User: The target is the GLUE N-terminal domain of zebrafish vacuolar protein-sorting-associated protein 36.

Target sequence: MDRFMWTNGLLEMNETLVIQQRGVRLYDGEDKAKLDVGGVVLSTHRLLWRDQKNHECCICIPLSQVIFFEEQAAGIGKSAKIVIHLHP

Starting antibody Fv, with heavy (HC) and light (LC) chains each numbered sequentially: VH: QVQLVESGGGVVRPGRSLRLSCAASGFTFSDYYMNWVRQAPGKGLEWVAYINDYGSTKYYRDSVKGRFTISRDDSKNTLYLQMNSLRTEDTAVYYCARESLEIGPGGGLDEYIDVWGLGTTVTVSS VL: DIVMTQSPLSLSVTPGEPASISCRSSQSLLELSLFQDLDWYLQKPGHSPQLLIYLVSKRFSGVPDRFSGSGSGTEYTLKISRVEAEDVGVYYCMQSSRVPYTFGQGTKLEIK

The predicted pose of the binder on its target:
Amino acid sequence: MDRFMWTNGLLEMNETLVIQQRGVRLYDGEDKAKLDVGGVVLSTHRLLWRDQKNHECCICIPLSQVIFFEEQAAGIGKSAKIVIHLHP
Amino acid sequence: QVQLVESGGGVVRPGRSLRLSCAASGFTFSDYYMNWVRQAPGKGLEWVAYINDYGSTKYYRDSVKGRFTISRDDSKNTLYLQMNSLRTEDTAVYYCARESLEIGPGGGLDEYIDVWGLGTTVTVSS
Amino acid sequence: DIVMTQSPLSLSVTPGEPASISCRSSQSLLELSLFQDLDWYLQKPGHSPQLLIYLVSKRFSGVPDRFSGSGSGTEYTLKISRVEAEDVGVYYCMQSSRVPYTFGQGTKLEIK
């Protein structure tokens, strides 16, 4: 979780919603602990994720910290994954 | 055939402990979230505890926090509920319940409790 | 905790007639998640609960199409278009938008 910033999930005055998606599982690299299903919001500034069951758990990544992302193909009966590569 | 079978219920005095087990079969246990739900005699359903598929996230109703522990052993396809410091208000039938994660029409995961066990009875009386 | 309140608590229906059960949440389920995690269960006499409807309106596999769910925000409804003898039991709504998961009190459906 040290790669993520905590947030209250409210967009800033000059920040607008681009897209949102429910039912997204968040993984923190190699360690899957403490991560669960939530909603993703992409804004003009950040990628936000809120835990579906515990709404106090909301984190974000500023888009300026993203180096690139890649799509991993879904296996049979599994969702596709997006891997987001961040600056150190 | 998908099946959940609870065991470990019984009659105990207040302050004692019980460990419930739920044996799962007919599905890949490690792919599912699991819950315990209880029902006091003549009463409605009451959610008790939740554990995700990795065992990394656990939630409890407030009245059992600190006394009950949910756990899973995927190598044995078994869900557990360790119940310590039992009280008379814990008297109920305890159900093991499977929570599915399925890809919905919009591509996100839908969650719902779809399979219930037969229940095991816990009676806490002096 | 989100309180789920069902109405009526008991319902007596002539076979072939419709039935309607309402469920109200103490908080809007839309504000707690991007979708409304509101489910309906039937507990037949002497049996474990069984899933009927999830996500407000989605029928679970094998559930007859005479069962339907609707609603939004704080108000939700389960409808049975033509009650059959096998529909006897106690109906529960449940929210899973936020822990702790909470059930309504139950609605007992009987045939008269």

Expert: All structures and outcomes here are computed predictions, plausible but unconfirmed by measurement.

User: What happens with HC Y to D at position 54 and I to P at position 103, plus LC L to Y at position 34 and R to N at position 98?

Expert: Predicted binding is about the same, so the starting design remains the reference. LC Y34 reaches target V41 and R50, while HC D54 trades aromatic packing for a salt bridge to target K34. Gains and losses may cancel.

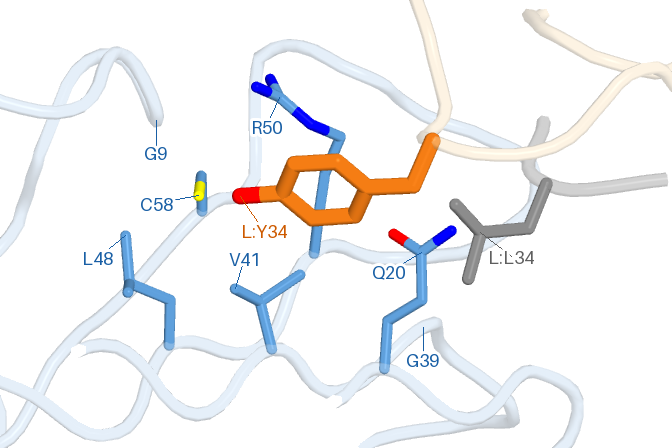
LC L to Y at position 34 near target V41 and R50, with the old side chain gray, the new orange and target residues blue. In every panel, a dashed line is a polar contact in that particular model; the text follows the consensus of the predictions, so the two can differ.

User: And HC G to T at position 106, with LC L to N at position 32, R to N at position 98 and V to I at position 99?

Expert: This mutant is predicted to bind better and becomes the reference. HC T106 hydrogen-bonds to target Q21, the LC N32 backbone to target Q20, and LC N98 to the target H55 backbone. These polar contacts plausibly help, though no replacement is tested alone.

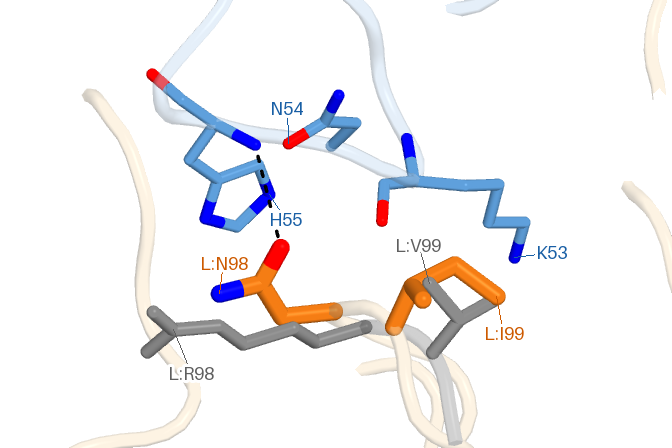
LC R to N at position 98 and V to I at position 99, beside target K53, N54 and H55.

User: What about HC Y to W at position 33, D to E at position 53, I to Y at position 103 and G to L at position 108?

Expert: It comes out far behind in the prediction, with no reliable placement on the target. In the reference, HC Y33 hydrogen-bonds to target R25 and D36, and HC D53 pairs with that arginine. Every replacement is larger, so crowding is possible.

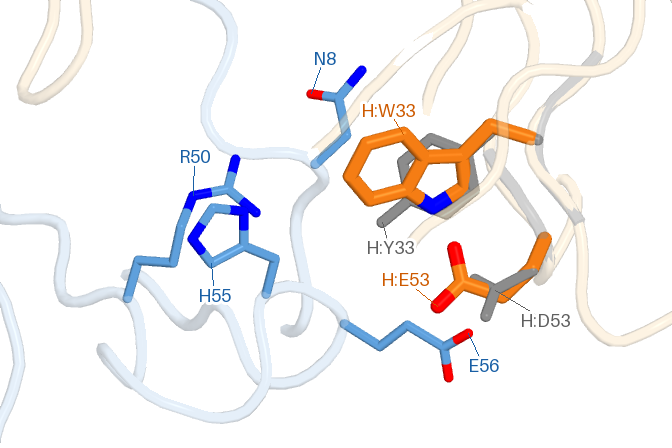
HC Y to W at position 33 and D to E at position 53, with target R50 and H55, the old binder overlaid on the new pose.

User: How about HC Y to D at position 54 and E to D at position 99, with LC E to D at position 31 and N to L at position 32?

Expert: The mutant is predicted to bind worse. The replacements put at risk HC Y54's packing against target R25 and K32 and LC E31's salt bridge to target R50, but the new pose is too uncertain to reveal a cause.

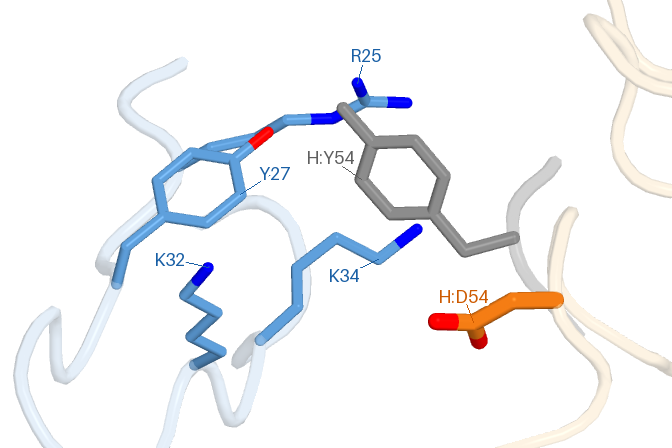
HC Y to D at position 54, with target R25, Y27, K32 and K34.

User: And HC T to E at position 57, with LC E to H at position 31, L to Q at position 34 and D to W at position 37?

Expert: Predicted binding is far worse, and no dependable pose emerges. In the reference, LC D37 pairs with target R22 and K53, and LC E31 with target R50. Removing both acids may leave this basic surface poorly matched.

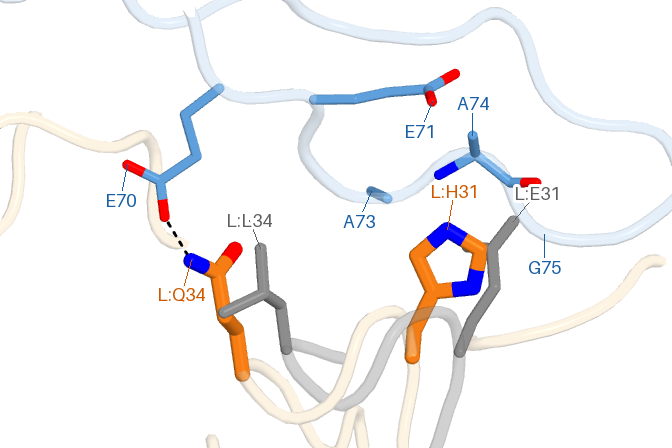
LC E to H at position 31 and L to Q at position 34, with target E70 and E71, the old binder overlaid on the new pose.

User: What of HC Y to L at position 59, with LC D to Q at position 37, S to D at position 96 and N to E at position 98?

Expert: It comes out about level in the prediction and is not kept. LC Q37 holds target R22 and K53 through hydrogen bonds instead of salt bridges. LC D96 adds a salt bridge to that lysine, perhaps compensating.

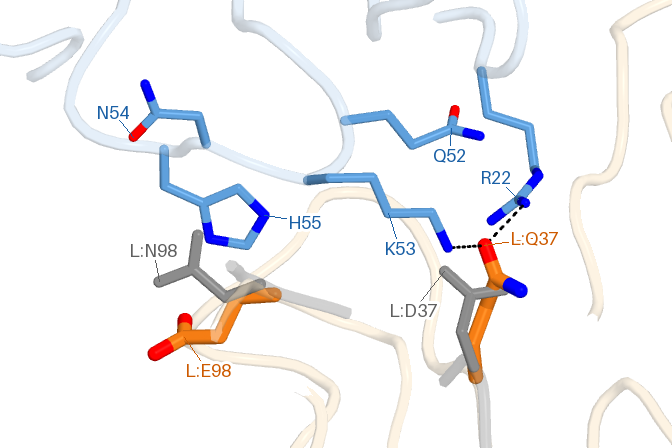
LC D to Q at position 37 and N to E at position 98, near target R22, K53 and H55.

User: How does HC E to Q at position 111 fare with LC E to D at position 31?

Expert: The pair comes out slightly ahead in the prediction and becomes the reference. HC Q111 gives up a salt bridge to target K53 but lies against target V37 and hydrogen-bonds to target Q52. LC D31 loses its predecessor's contacts. A neutral amide may suit the spot beside the valine.

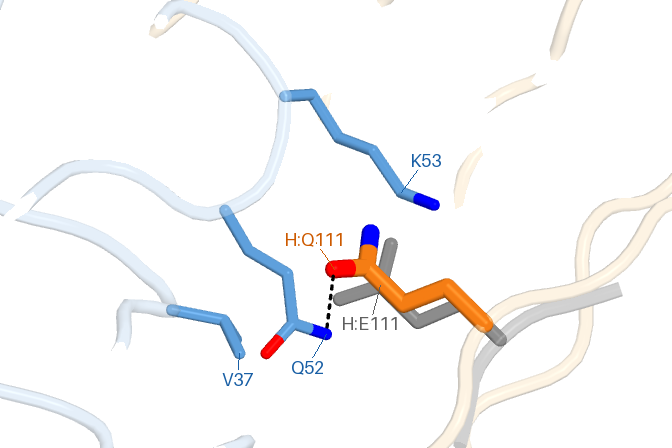
HC E to Q at position 111, among target V37, Q52 and K53.

User: And HC S to V at position 56 and I to Q at position 103, with LC N to H at position 32 and N to S at position 98?

Expert: The prediction hardly moves, and the reference stays. LC S98 loses the hydrogen bond to target H55, while LC H32 leaves target Q20 to rest against target R50 and H55, possibly an even trade.

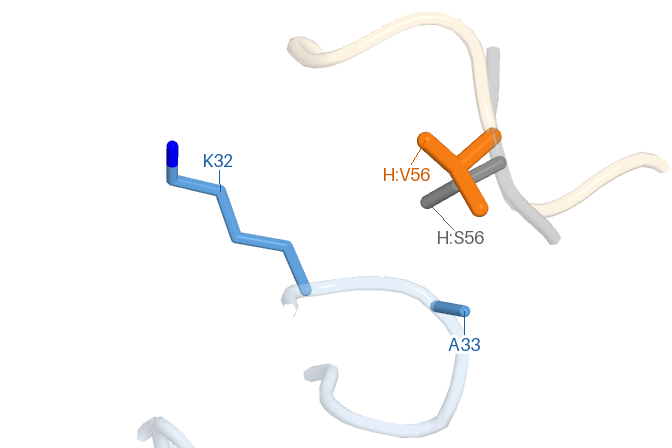
HC S to V at position 56, beside target K32 and A33.

User: What about HC Q to H at position 111, with LC S to H at position 33, F to D at position 35 and D to E at position 37?

Expert: This one is predicted to bind far worse. HC H111 loses target V37 and Q52, yet LC H33 gains hydrogen bonds to the target backbone and LC D35 forms a salt bridge with target R22. The contacts do not explain so large a drop.

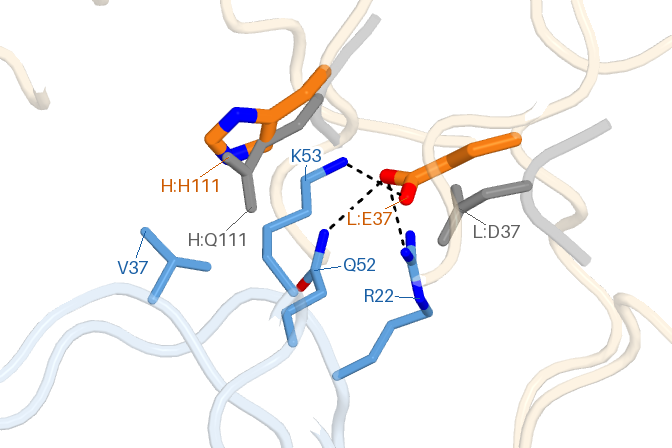
HC Q to H at position 111 and LC D to E at position 37, with target R22, V37, Q52 and K53.

User: And HC D to W at position 53 with Q to F at position 111?

Expert: The mutant comes out behind in the prediction. Both rings touch the target, but HC W53 cannot keep the salt bridge to target R25, nor HC F111 the hydrogen bond to target Q52. Packing seems a poor substitute for at least one of these.

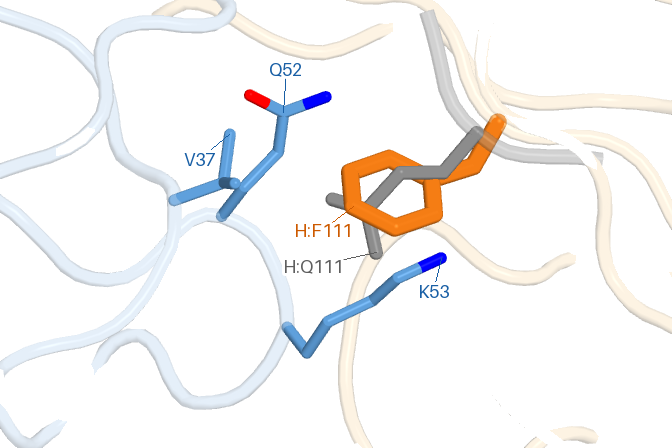
HC Q to F at position 111, among target V37, Q52 and K53.

User: What follows from HC Y to K at position 33 and T to M at position 106, plus LC N to L at position 98?

Expert: It is predicted to bind worse. HC K33 gains a salt bridge to target D36 but loses the tyrosine's packing, and LC L98 drops the hydrogen bond to the target H55 backbone. Added positive charge may also sit badly on this largely basic surface.

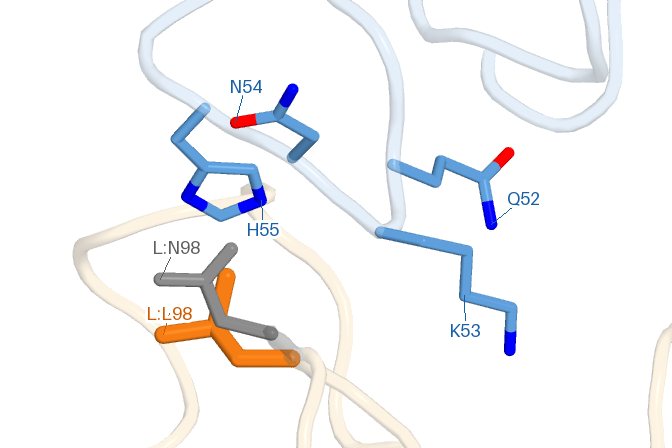
LC N to L at position 98, near target K53, N54 and H55.

User: How about HC Y to D at position 54, with LC S to F at position 33, S to N at position 97 and Y to F at position 101?

Expert: This mutant comes out slightly ahead in the prediction and is the new reference. Where serine only grazes the target, LC F33 lies across its strands, including V41, L48, W49 and R50. Covering this largely hydrophobic patch may outweigh the packing lost at HC position 54.

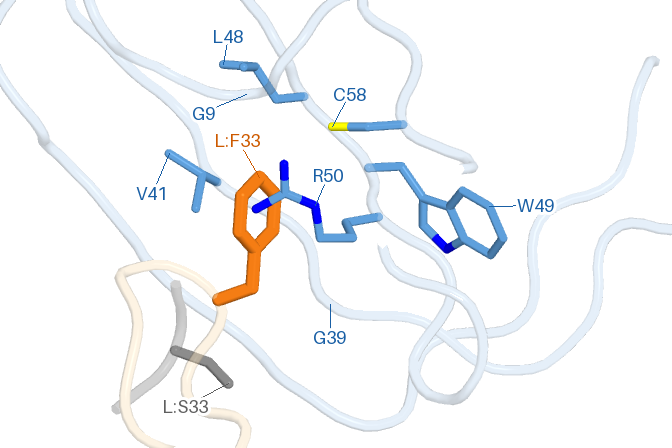
LC S to F at position 33, with target V41, L48 and R50, the old binder overlaid on the new pose.

User: And LC D to E at position 31, F to S at position 33 and N to K at position 98?

Expert: Predicted binding is worse. LC S33 leaves the hydrophobic patch, LC E31 lacks the salt bridge that D31 now makes with target R50, and LC K98 loses target H55. Any of these could contribute.

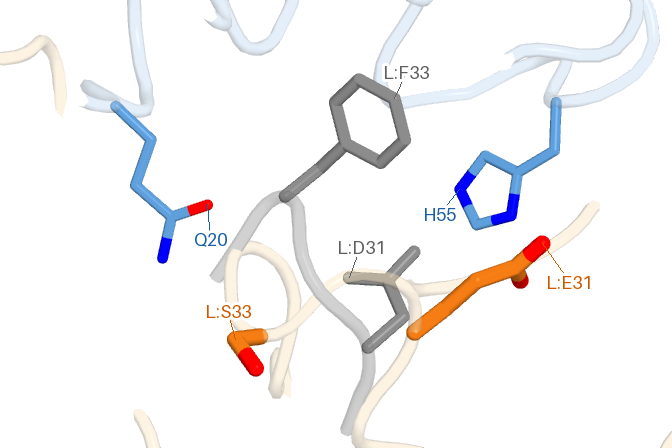
LC F to S at position 33 and D to E at position 31, with target Q20 and H55, the old binder overlaid on the new pose.

User: What about LC F to S at position 33, N to S at position 97, I to V at position 99 and F to Y at position 101?

Expert: It comes out behind in the prediction. LC positions 97, 99 and 101 keep their contacts, while LC S33 again abandons the patch. The repeated loss suggests that the phenylalanine matters, without isolating it.

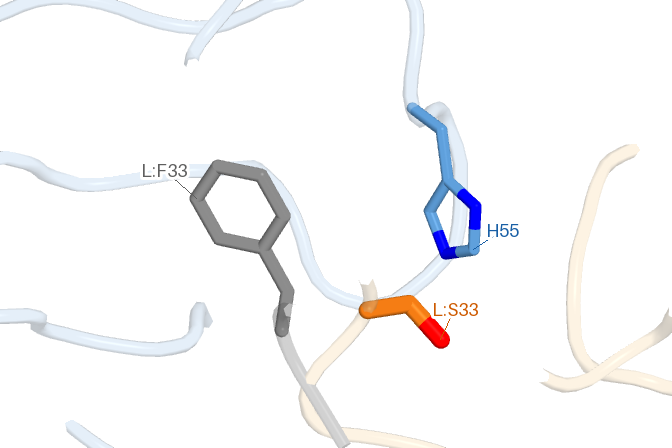
LC F to S at position 33, with target H55, the old binder overlaid on the new pose.

User: And HC Y to Q at position 33, Y to Q at position 50, D to E at position 54 and L to I at position 109?

Expert: Predicted binding is essentially unchanged, so the reference stands. HC I109 preserves leucine's packing and its backbone bond to target G23. HC Q33 loses hydrogen bonds to target R25 and D36, perhaps offset by HC Q50 bonding to target K53 and HC E54 pairing with target K34.

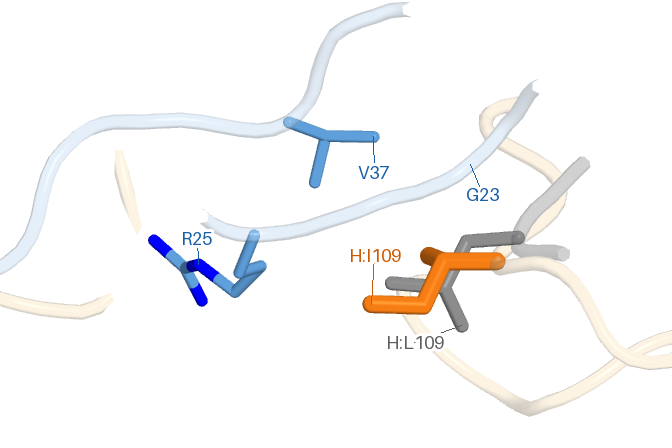
HC L to I at position 109, beside target G23, R25 and V37.

User: What of HC Q to M at position 111, with LC N to L at position 32 and L to G at position 34?

Expert: It roughly ties in the prediction and is not carried forward. HC M111 still contacts target V37 but loses the bond to target Q52. LC G34 sheds contacts, while LC L32 adds possibly compensating packing against target L11, L17 and V41.

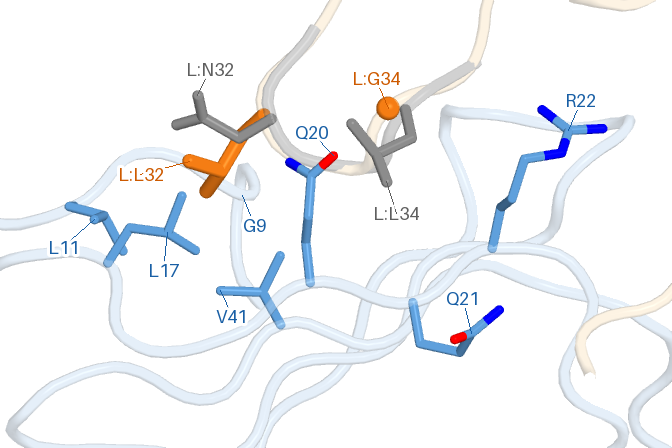
LC N to L at position 32 and L to G at position 34, near target L11, L17, Q20 and V41.

User: And HC T to S at position 57 and E to D at position 99, with LC L to G at position 34?

Expert: This mutant is predicted to bind slightly better and becomes the reference. HC S57 gains a hydrogen bond to target D36, but HC D99 loses the salt bridge to target K53, and LC G34 only brushes target Q20 and R22. The contacts do not clearly account for the gain.

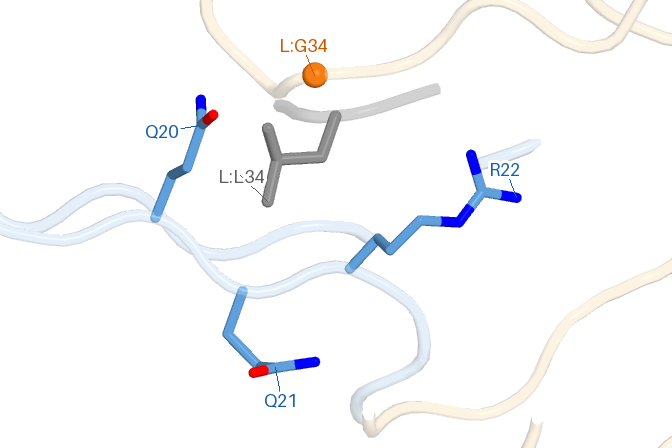
LC L to G at position 34, beside target Q20, Q21 and R22.

User: Which design is best overall, and what does this target want?

Expert: That latest reference is best, far ahead of the start in the prediction, with moderate confidence in its interface.

Its sequence: VH: QVQLVESGGGVVRPGRSLRLSCAASGFTFSDYYMNWVRQAPGKGLEWVAYINDDGSSKYYRDSVKGRFTISRDDSKNTLYLQMNSLRTEDTAVYYCARDSLEIGPTGGLDQYIDVWGLGTTVTVSS VL: DIVMTQSPLSLSVTPGEPASISCRSSQSLLDNFGFQDLDWYLQKPGHSPQLLIYLVSKRFSGVPDRFSGSGSGTEYTLKISRVEAEDVGVYYCMQSNNIPFTFGQGTKLEIK

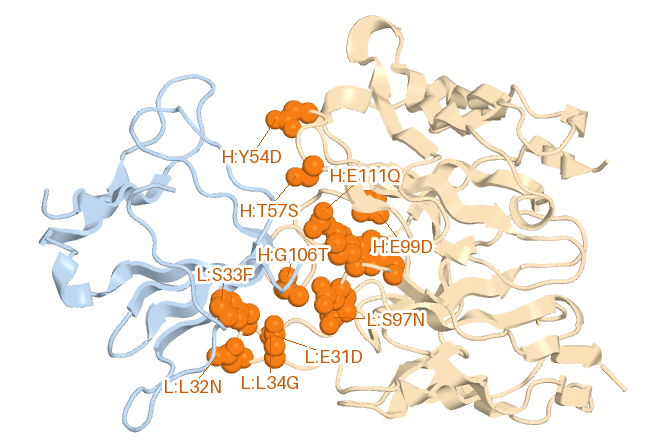
The whole final complex, with the target pale blue, the binder pale orange and side chains that differ from the start as orange spheres.

The predictions favor acids facing the target's basic residues: HC D53 at R25, HC D110 at R22, LC D31 at R50, and LC D37 at R22 and K53. They favor aromatic LC F33 over the target patch around V41 and L48. Polar residues suit the other sites, with HC Y33 and S57 at target D36, HC T106 at target Q21, HC Q111 at target Q52, and LC N98 at target H55. Backbone bonds from HC position 109 to target G23 and LC position 99 to target K53 persist through conservative aliphatic replacements.

Because replacements come in groups, the cautions are tentative. The predictions lean against rings at HC position 111, larger residues at HC position 53, tryptophan or lysine at HC position 33, tryptophan at LC position 37, and returning LC F33 to serine. An added salt bridge does not reliably improve predicted binding.